# Mutating an antibody Fv against RimP

The target is ribosome maturation factor RimP from Bacillota, possibly a single domain of it: MDRALLRDKDFVRFAGEIVDVSLYKAVDGRKAYQGRLVGIEDGKIILTDEQDNRIEFPREQVAKTKLAVIF

The starting Fv, with heavy (H:) and light (L:) chains each numbered sequentially and target residues left unprefixed, is: VH: QVQLQQPGTELVKPGASVKLSCKASGYTFTSHAMHWVKQRPGQGLEWIGHIYPYFGITNYNEKFKRMATLTVDKSSSTAYMQLSSLTSEDSAVYYCARGMRGDQLIMNYWGQGTSVTVSS VL: EIQMTQTTSSLSASLGDRVTISCRASQDIDNELNWYQQKPDGTVKLLIYYASNLESGVPSRFSGSGSGTDYSLTISNLEQEDIATYFCQQSDSLPLTFGGGTKLEIK

This is the structural model for those sequences.
Amino acid sequence: MDRALLRDKDFVRFAGEIVDVSLYKAVDGRKAYQGRLVGIEDGKIILTDEQDNRIEFPREQVAKTKLAVIF
Amino acid sequence: QVQLQQPGTELVKPGASVKLSCKASGYTFTSHAMHWVKQRPGQGLEWIGHIYPYFGITNYNEKFKRMATLTVDKSSSTAYMQLSSLTSEDSAVYYCARGMRGDQLIMNYWGQGTSVTVSS
Amino acid sequence: EIQMTQTTSSLSASLGDRVTISCRASQDIDNELNWYQQKPDGTVKLLIYYASNLESGVPSRFSGSGSGTDYSLTISNLEQEDIATYFCQQSDSLPLTFGGGTKLEIK
């Protein structure tokens, strides 16, 4: 089931889950990111990539965040 | 079996600080938020905040933000809460509680609590 | 901040009774309502989450109901070990907040 994260609490409650993040403008040539949700802090959405590196996006730059569909 | 071990009592003088511990076992420590909850004698429960151990990401109840600091030691699977500038109003039982995977805002396992007494 | 109200602070009932404990939220919390049991020795455990889901290992005589702002915990066939204080808690928004508790006693 595809669920969008709309409120700040959603980024807290779903910590540890895989999410898809869509941006309004490209960052490093990409508008779409997938990673493990860590949370939200100081208005920034925080993920980890496959190498466990921290990736942050200011909330205002993020168009949508959804729980990822994993087959 | 999930267990959260807390010391039973702490005695503290007014104006001092205390660091409370919560040792976790029986689950993957970094996958679950750790919440802290205050209960004054004969009173209800107050949520202080929580920490997600993976990167130490915290969310605080604004009421406690200036006196409480949440940290973790991943190598010992231990969460800590430091309380500073204590007054008699801070005498209470302090619980740690583990967040539920799939919704970290639900506290599905609790420690036995540490009774903190601030005496003048 | 969402305020949670349990208007009954203590309740007396007999063994075998059906007991209902009420909890009201200051705004719609969309079933984001959890119930906890605190035994006299201070031990706390989760009973119900999302208003009506029974936590694993909790006896089926416990049930939860409600929606919007009004929620209830029901204990059927009251047993001696059910002597405790019961707290509701909303997880709809931060900060997380609890009701004041309802102390259940056997008369």
């Amino acid at each position: 089931m595809d669920r969008a994260l709309l409120r700040d609490k959603d980024f807290v409650r779903f910590a540890g889950e895989i999410v898809d993040v869509s941006l309004y403008k490209a960052v490093d040539g990409r508008k779409a990111y997938q990673g493990r949700l860590v949370g939200i802090e100081d208005g920034k959405i925080i993920l980890t990539d496959e190498q466990d590196n921290r990736i942050e996006f200011p909330r205002e730059q993020v168009a949508k965040t959804k729980l990822a569909v994993i087959f | 079996q999930v267990q959260l071990q807390q010391p039973g009592t702490e005695l503290v003088k007014p104006g001092a600080s205390v660091k409370l511990s919560c040792k976790a076992s029986g689950y993957t420590f970094t996958s679950h938020a750790m919440h802290w909850v205050k209960q004054r004698p004969g009173q209800g429960l107050e949520w202080i905040g929580h920490i997600y151990p993976y990167f130490g990401i915290t969310n605080y109840n604004e009421k406690f933000k200036r006196m409480a600091t949440l940290t973790v030691d991943k190598s010992s699977s231990t969460a800590y809460m430091q309380l500073s500038s204590l007054t008699s109003e801070d005498s209470a039982v302090y619980y740690c509680a583990r967040g539920m995977r799939g919704d970290q805002l639900i506290m599905n396992y609790w420690g036995q609590g540490t009774s903190v007494t601030v005496s003048s | 901040e969402i305020q949670m109200t349990q208007t009954t602070s203590s309740l007396s009932a007999s063994l075998g009774d059906r007991v209902t404990i009420s909890c009201r939220a200051s705004q719609d919390i969309d079933n984001e309502l959890n119930w906890y049991q605190q035994k006299p020795d201070g031990t706390v455990k989760l009973l119900i989450y999302y208003a009506s889901n029974l936590e694993s290992g909790v006896p089926s005589r416990f049930s939860g109901s409600g929606s919007g702002t009004d929620y209830s915990l029901t204990i059927s066939n009251l047993e001696q070990e059910d002597i405790a204080t019961y707290f509701c808690q909303q997880s709809d928004s931060l900060p997380l907040t609890f009701g004041g508790g309802t102390k259940l006693e056997i008369k």

Every structure and every effect on binding described here comes from computational prediction rather than measurement.

## 1. H:D103Y

The H:D103Y variant shows far poorer predicted binding than the starting design, which remains the template, the best design so far. In CDR-H3, H:D103 lies against R13 on a target helix and forms a salt bridge with it. Tyrosine removes the negative charge and adds bulk, and no reliable pose emerges.

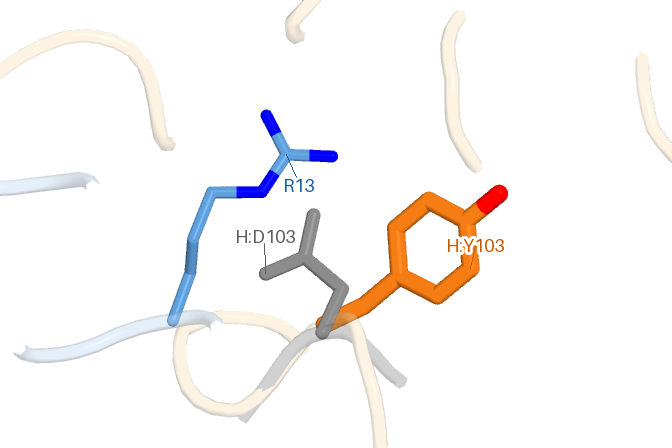
H:D103Y beside target R13, with the old side chain in gray, the new one in orange and the target's residues in blue. In every panel, a dashed line is a polar contact in that particular model; only those that persist from model to model count as bonds in the text.

## 2. H:L105M

With H:L105M, predicted binding stays about where it was. This CDR-H3 leucine rests against target R13, and methionine, similarly hydrophobic, does the same. A backbone hydrogen bond from L:D92 to target R7 disappears at no apparent cost. The template keeps leucine.

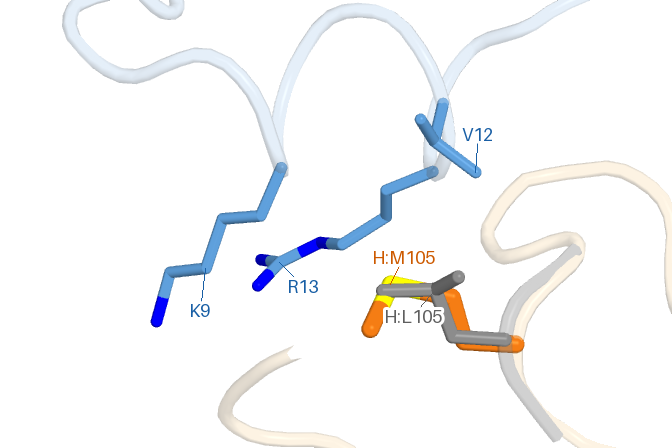
H:L105M with target K9, V12 and R13.

## 3. L:S93A

The binder bearing L:S93A is predicted to engage the target about as tightly as the template does. Serine and alanine at this CDR-L3 position both merely graze target R7 and K9, so the hydroxyl seems to contribute little here. Serine stays.

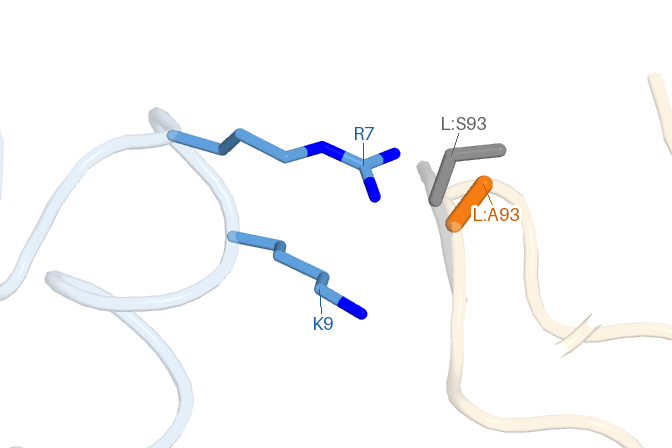
L:S93A with target R7 and K9.

## 4. H:D103L

Carrying H:D103L, the modelled complex appears far less stable than the template. Leucine is closer to aspartate in size than tyrosine is, but it cannot form the salt bridge with target R13, and this candidate also lacks a dependable pose. Aspartate is retained.

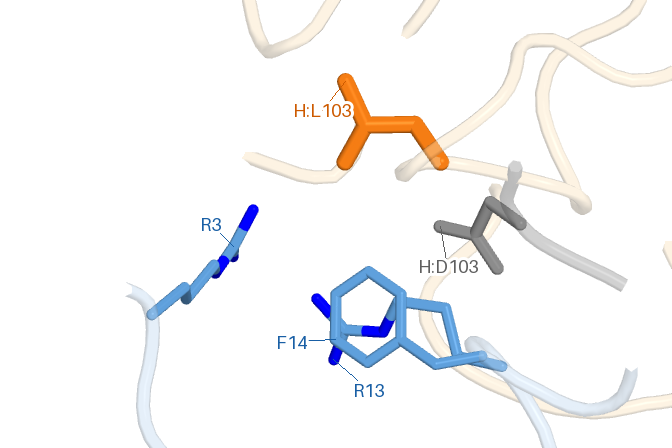
H:D103L with target R3, R13 and F14.

## 5. H:D103W

Judged against the template, the H:D103W variant's predicted hold on the target is far looser. Tryptophan can in principle stack against an arginine, but with no credible pose, nothing suggests that it replaces the charge pairing with target R13. The mutation is dropped.

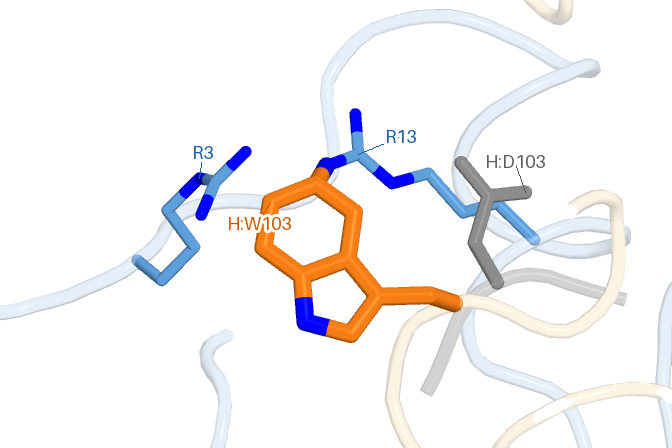
H:D103W with target R3 and R13.

## 6. L:E32Y

The L:E32Y variant shows better predicted binding and becomes the template. The CDR-L1 glutamate forms salt bridges with target K9 and R13, whereas tyrosine lies against R13 and hydrogen-bonds to target R3. The backbone hydrogen bond from L:D92 to target R7 is lost.

Giving up salt bridges may be affordable because H:D103 and L:D92 already supply negative charge to this basic patch. A ring covering the arginine plausibly adds more than another carboxylate does.

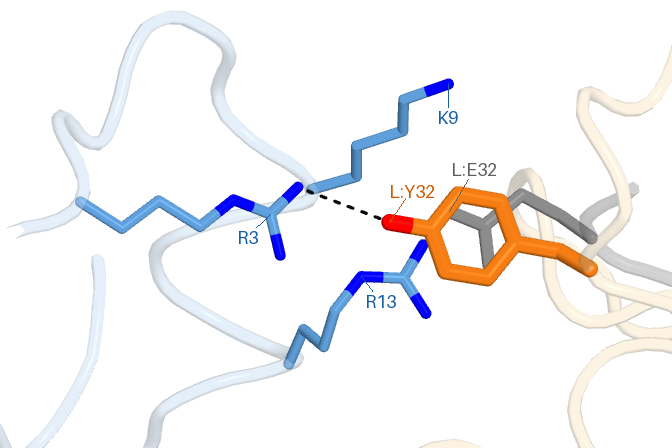
L:E32Y with target R3, K9 and R13.

## 7. H:D103A

When it comes to H:D103A, predicted binding gets much worse, and the candidate is set aside with no trustworthy pose. Alanine is too small to crowd its neighbours, so bulk cannot explain every result at this position. All the replacements lack the carboxylate that pairs with target R13, making its loss the likely common cause.

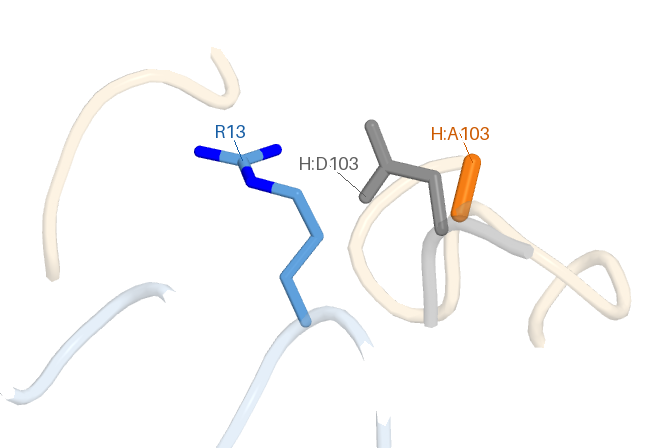
H:D103A, superimposed on the template's pose, with target R13.

## 8. H:I57L

The binder bearing H:I57L is expected to engage the target about as tightly as the template does. In CDR-H2, isoleucine contacts V38 on a target strand, while leucine also reaches target G39 and E41. The wider contact brings no evident benefit, and isoleucine stays.

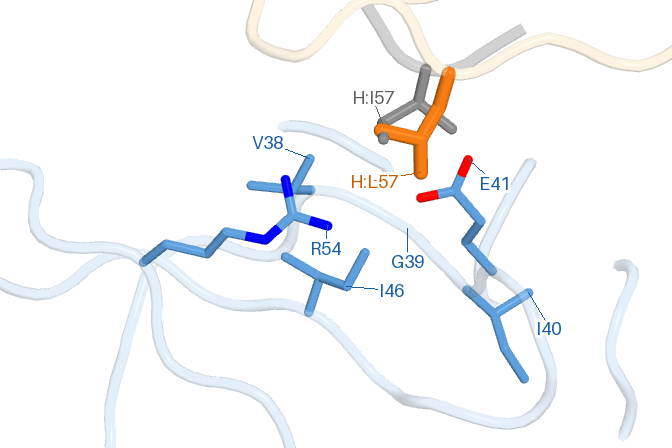
H:I57L with target V38, G39, E41 and nearby residues.

## 9. L:D92A

Carrying L:D92A, the modelled complex appears less stable than the template. This CDR-L3 aspartate forms a salt bridge with target K9, and its backbone hydrogen-bonds to K9 and R13. Alanine preserves only the backbone bond to K9. The acidic side chain probably contributes directly and may also help position the loop, so it is kept.

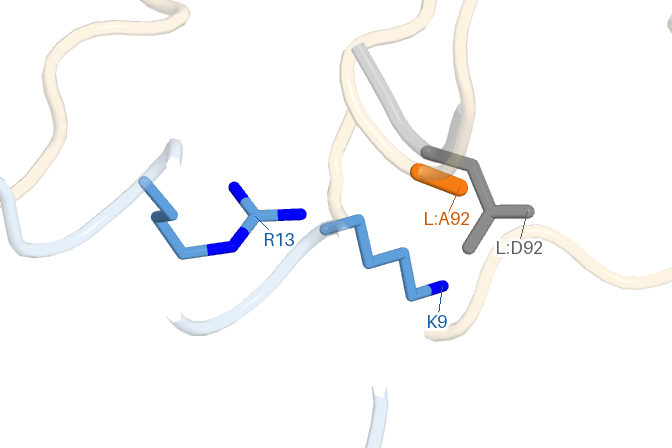
L:D92A with target K9 and R13.

## 10. H:Y52A

Judged against the template, the H:Y52A variant's predicted hold is looser. The CDR-H2 tyrosine covers target A15 and V38 and hydrogen-bonds to the backbone of target G16, while alanine only brushes V38. H:I57 gains contacts with target E41 and I46, but these apparently cannot replace the ring and its hydroxyl. Tyrosine remains.

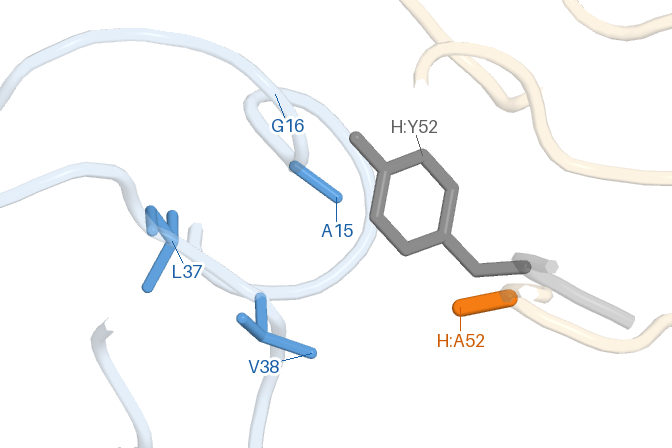
H:Y52A with target A15, G16, L37 and V38.

## 11. L:D92E

The L:D92E variant shows essentially unchanged predicted binding. Glutamate preserves the salt bridge with target K9 and the backbone hydrogen bonds to K9 and R13. Read alongside the alanine candidate, this suggests that charge matters more here than exact side-chain length. The template keeps aspartate.

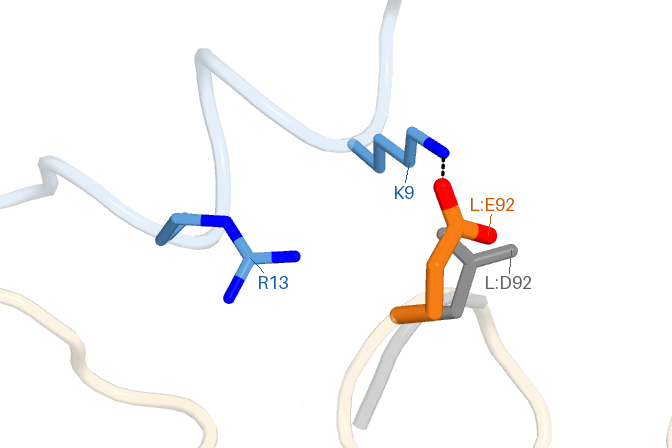
L:D92E with target K9 and R13.

## 12. H:L105D

With H:L105D, predicted binding gets much worse. Leucine's contact with target R13 gives way to a complex that cannot be placed with confidence. An acid near an arginine may look attractive, but this position probably needs nonpolar surface, and shielding a carboxylate from water is costly. The mutation is discarded.

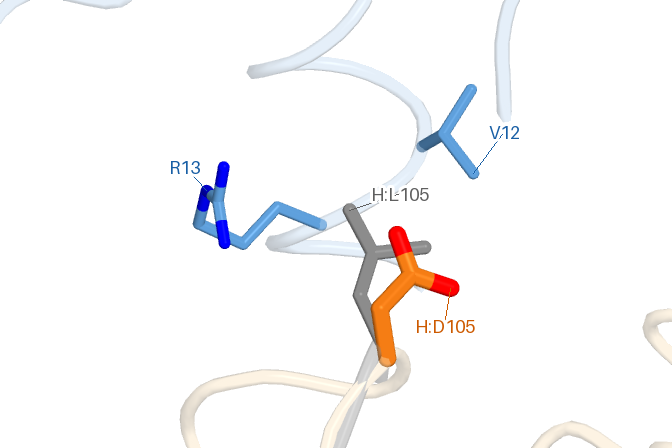
H:L105D, superimposed on the template's pose, with target V12 and R13.

## 13. H:L105F

The binder bearing H:L105F is predicted to engage the target more tightly than the template does, and takes its place. Where leucine meets only target R13, phenylalanine spreads across K9, V12 and R13 on the helix. L:S93 also gains a hydrogen bond to K9. Lysine and arginine have long hydrocarbon stems, which together with valine probably offer the ring a good hydrophobic surface.

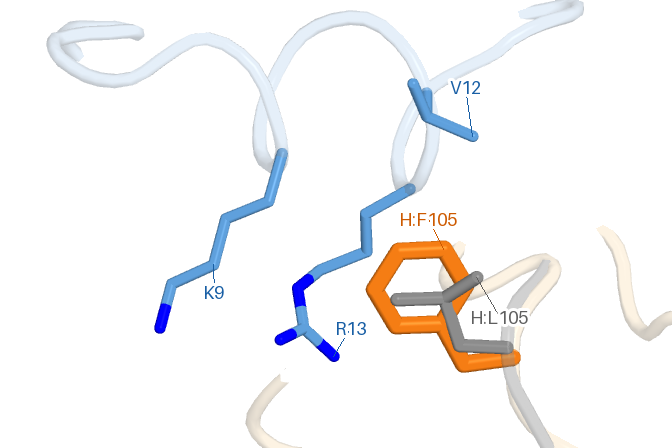
H:L105F with target K9, V12 and R13.

## 14. H:G102H

Carrying H:G102H, the modelled complex appears about as stable as the template. The CDR-H3 glycine hydrogen-bonds to target E17 through its backbone. Histidine keeps that bond, rests against E17 and adds a side-chain hydrogen bond to it. These additions yield no clear gain, for reasons the contacts do not reveal, and glycine stays.

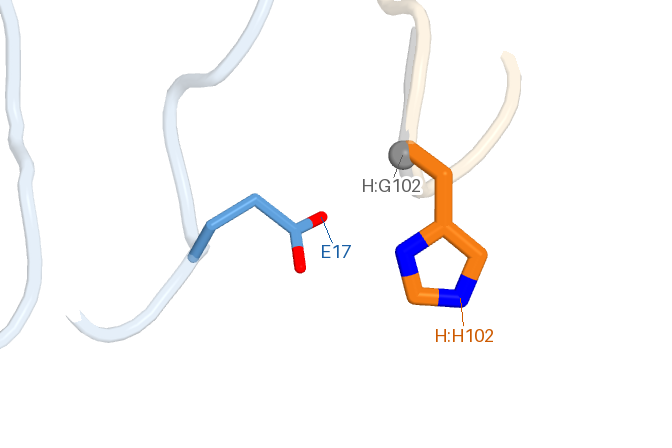
H:G102H with target E17.

## 15. H:F105Q

Judged against the template, the H:F105Q variant's predicted hold is far looser. Glutamine touches target R13 but gives up K9 and V12, and the binder shifts. H:Y52, H:Y54 and H:F55 lose contact with target V38, T48 and I46, respectively, while H:Y54 picks up target R36 and L:L94 picks up V12.

Leucine and methionine also contact only R13 yet fare adequately in their candidates, so polarity is the likelier problem, as with aspartate. Phenylalanine is retained.

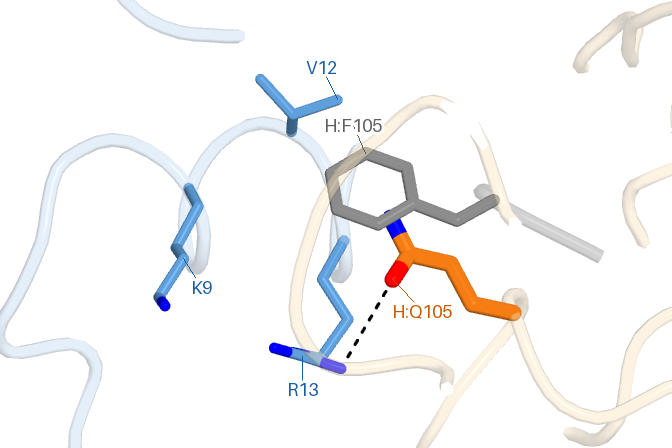
H:F105Q with target K9, V12 and R13.

## 16. H:I57N

The H:I57N variant shows roughly unchanged predicted binding. Asparagine trades isoleucine's contact with target V38 for one with target E41. Since leucine is tolerated too, this position seems to bear little of the load. The template is unaltered.

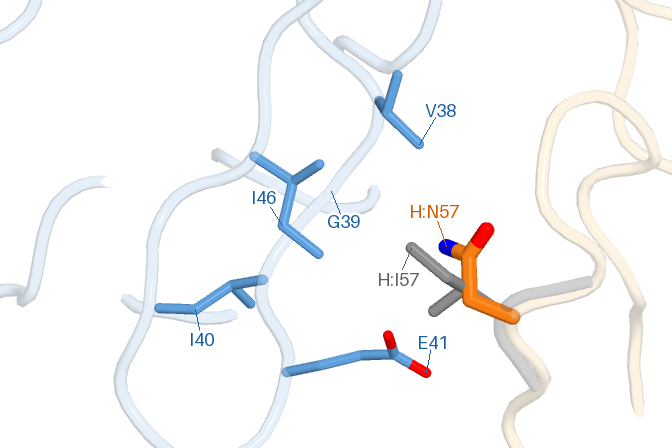
H:I57N with target V38, E41 and nearby residues.

## 17. L:S93D

When it comes to L:S93D, predicted binding stays about level. In the current template, serine hydrogen-bonds to target K9. Aspartate rests against that lysine without forming a salt bridge, perhaps because L:D92 already pairs with it. Serine is kept.

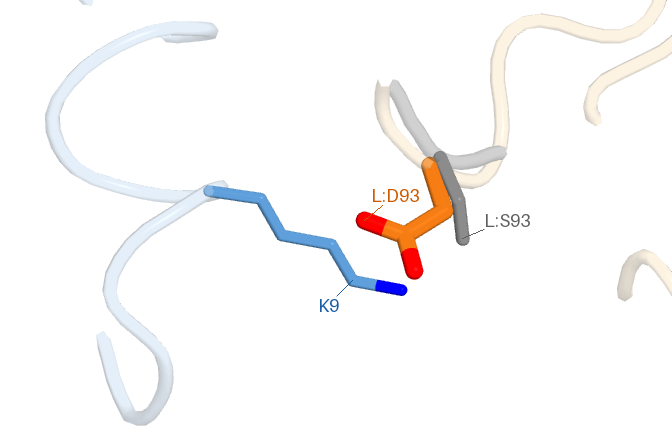
L:S93D with target K9.

## 18. H:Y54L

The binder bearing H:Y54L is predicted to engage the target more tightly than the template does, and the mutation is carried forward. The CDR-H2 tyrosine lies against target V38 and T48 and hydrogen-bonds to target D52. Leucine only skims these residues, and H:I57 loses its contact with V38. The contacts do not explain the gain, since the visible changes are losses.

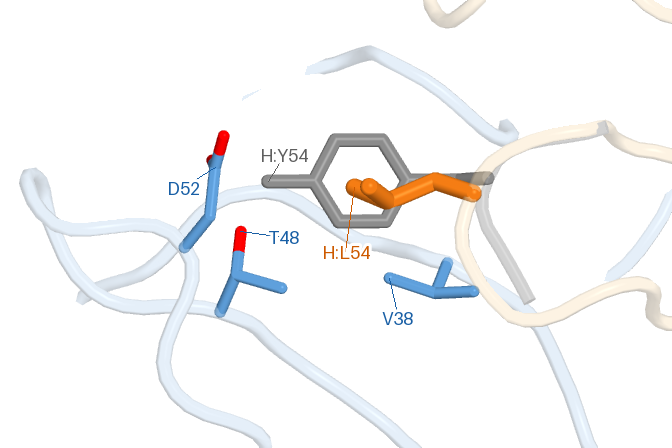
H:Y54L with target V38, T48 and D52.

## The resulting design and what RimP asks of a binder

The best design combines L:E32Y, H:L105F and H:Y54L. It has a confidently modelled interface and is predicted to bind far better than the starting Fv.

Its sequence is: VH: QVQLQQPGTELVKPGASVKLSCKASGYTFTSHAMHWVKQRPGQGLEWIGHIYPLFGITNYNEKFKRMATLTVDKSSSTAYMQLSSLTSEDSAVYYCARGMRGDQFIMNYWGQGTSVTVSS VL: EIQMTQTTSSLSASLGDRVTISCRASQDIDNYLNWYQQKPDGTVKLLIYYASNLESGVPSRFSGSGSGTDYSLTISNLEQEDIATYFCQQSDSLPLTFGGGTKLEIK

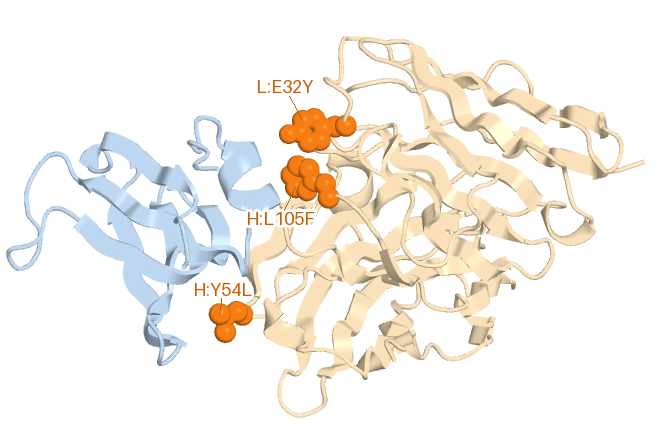
The whole final complex, with the target in pale blue, the binder in pale orange and side chains that differ from the start as orange spheres.

The predictions favor a mixture of acidic and aromatic side chains around the target helix bearing K9, V12 and R13. Aspartate at H:103 pairs with R13, and either aspartate or glutamate at L:92 pairs with K9. Phenylalanine at H:105 and tyrosine at L:32 cover the same helix.

On the neighbouring loop and strands, they favor tyrosine at H:52 against target A15, G16 and V38, and leucine over tyrosine at H:54. H:F55 covers target V38, I46, T48 and R54, H:R101 pairs with target E17, and H:Q104 hydrogen-bonds to the backbone of target R13 and A15, although no candidate tests these binder residues. H:57, H:102 and L:93 tolerate the substitutions tried.

The predictions argue against removing the charge at H:103 or L:92, shrinking H:52 to alanine, or placing a polar or acidic side chain at H:105. They also give no reason to add acids simply because the helix is basic, or to assume that more contacts will improve predicted binding.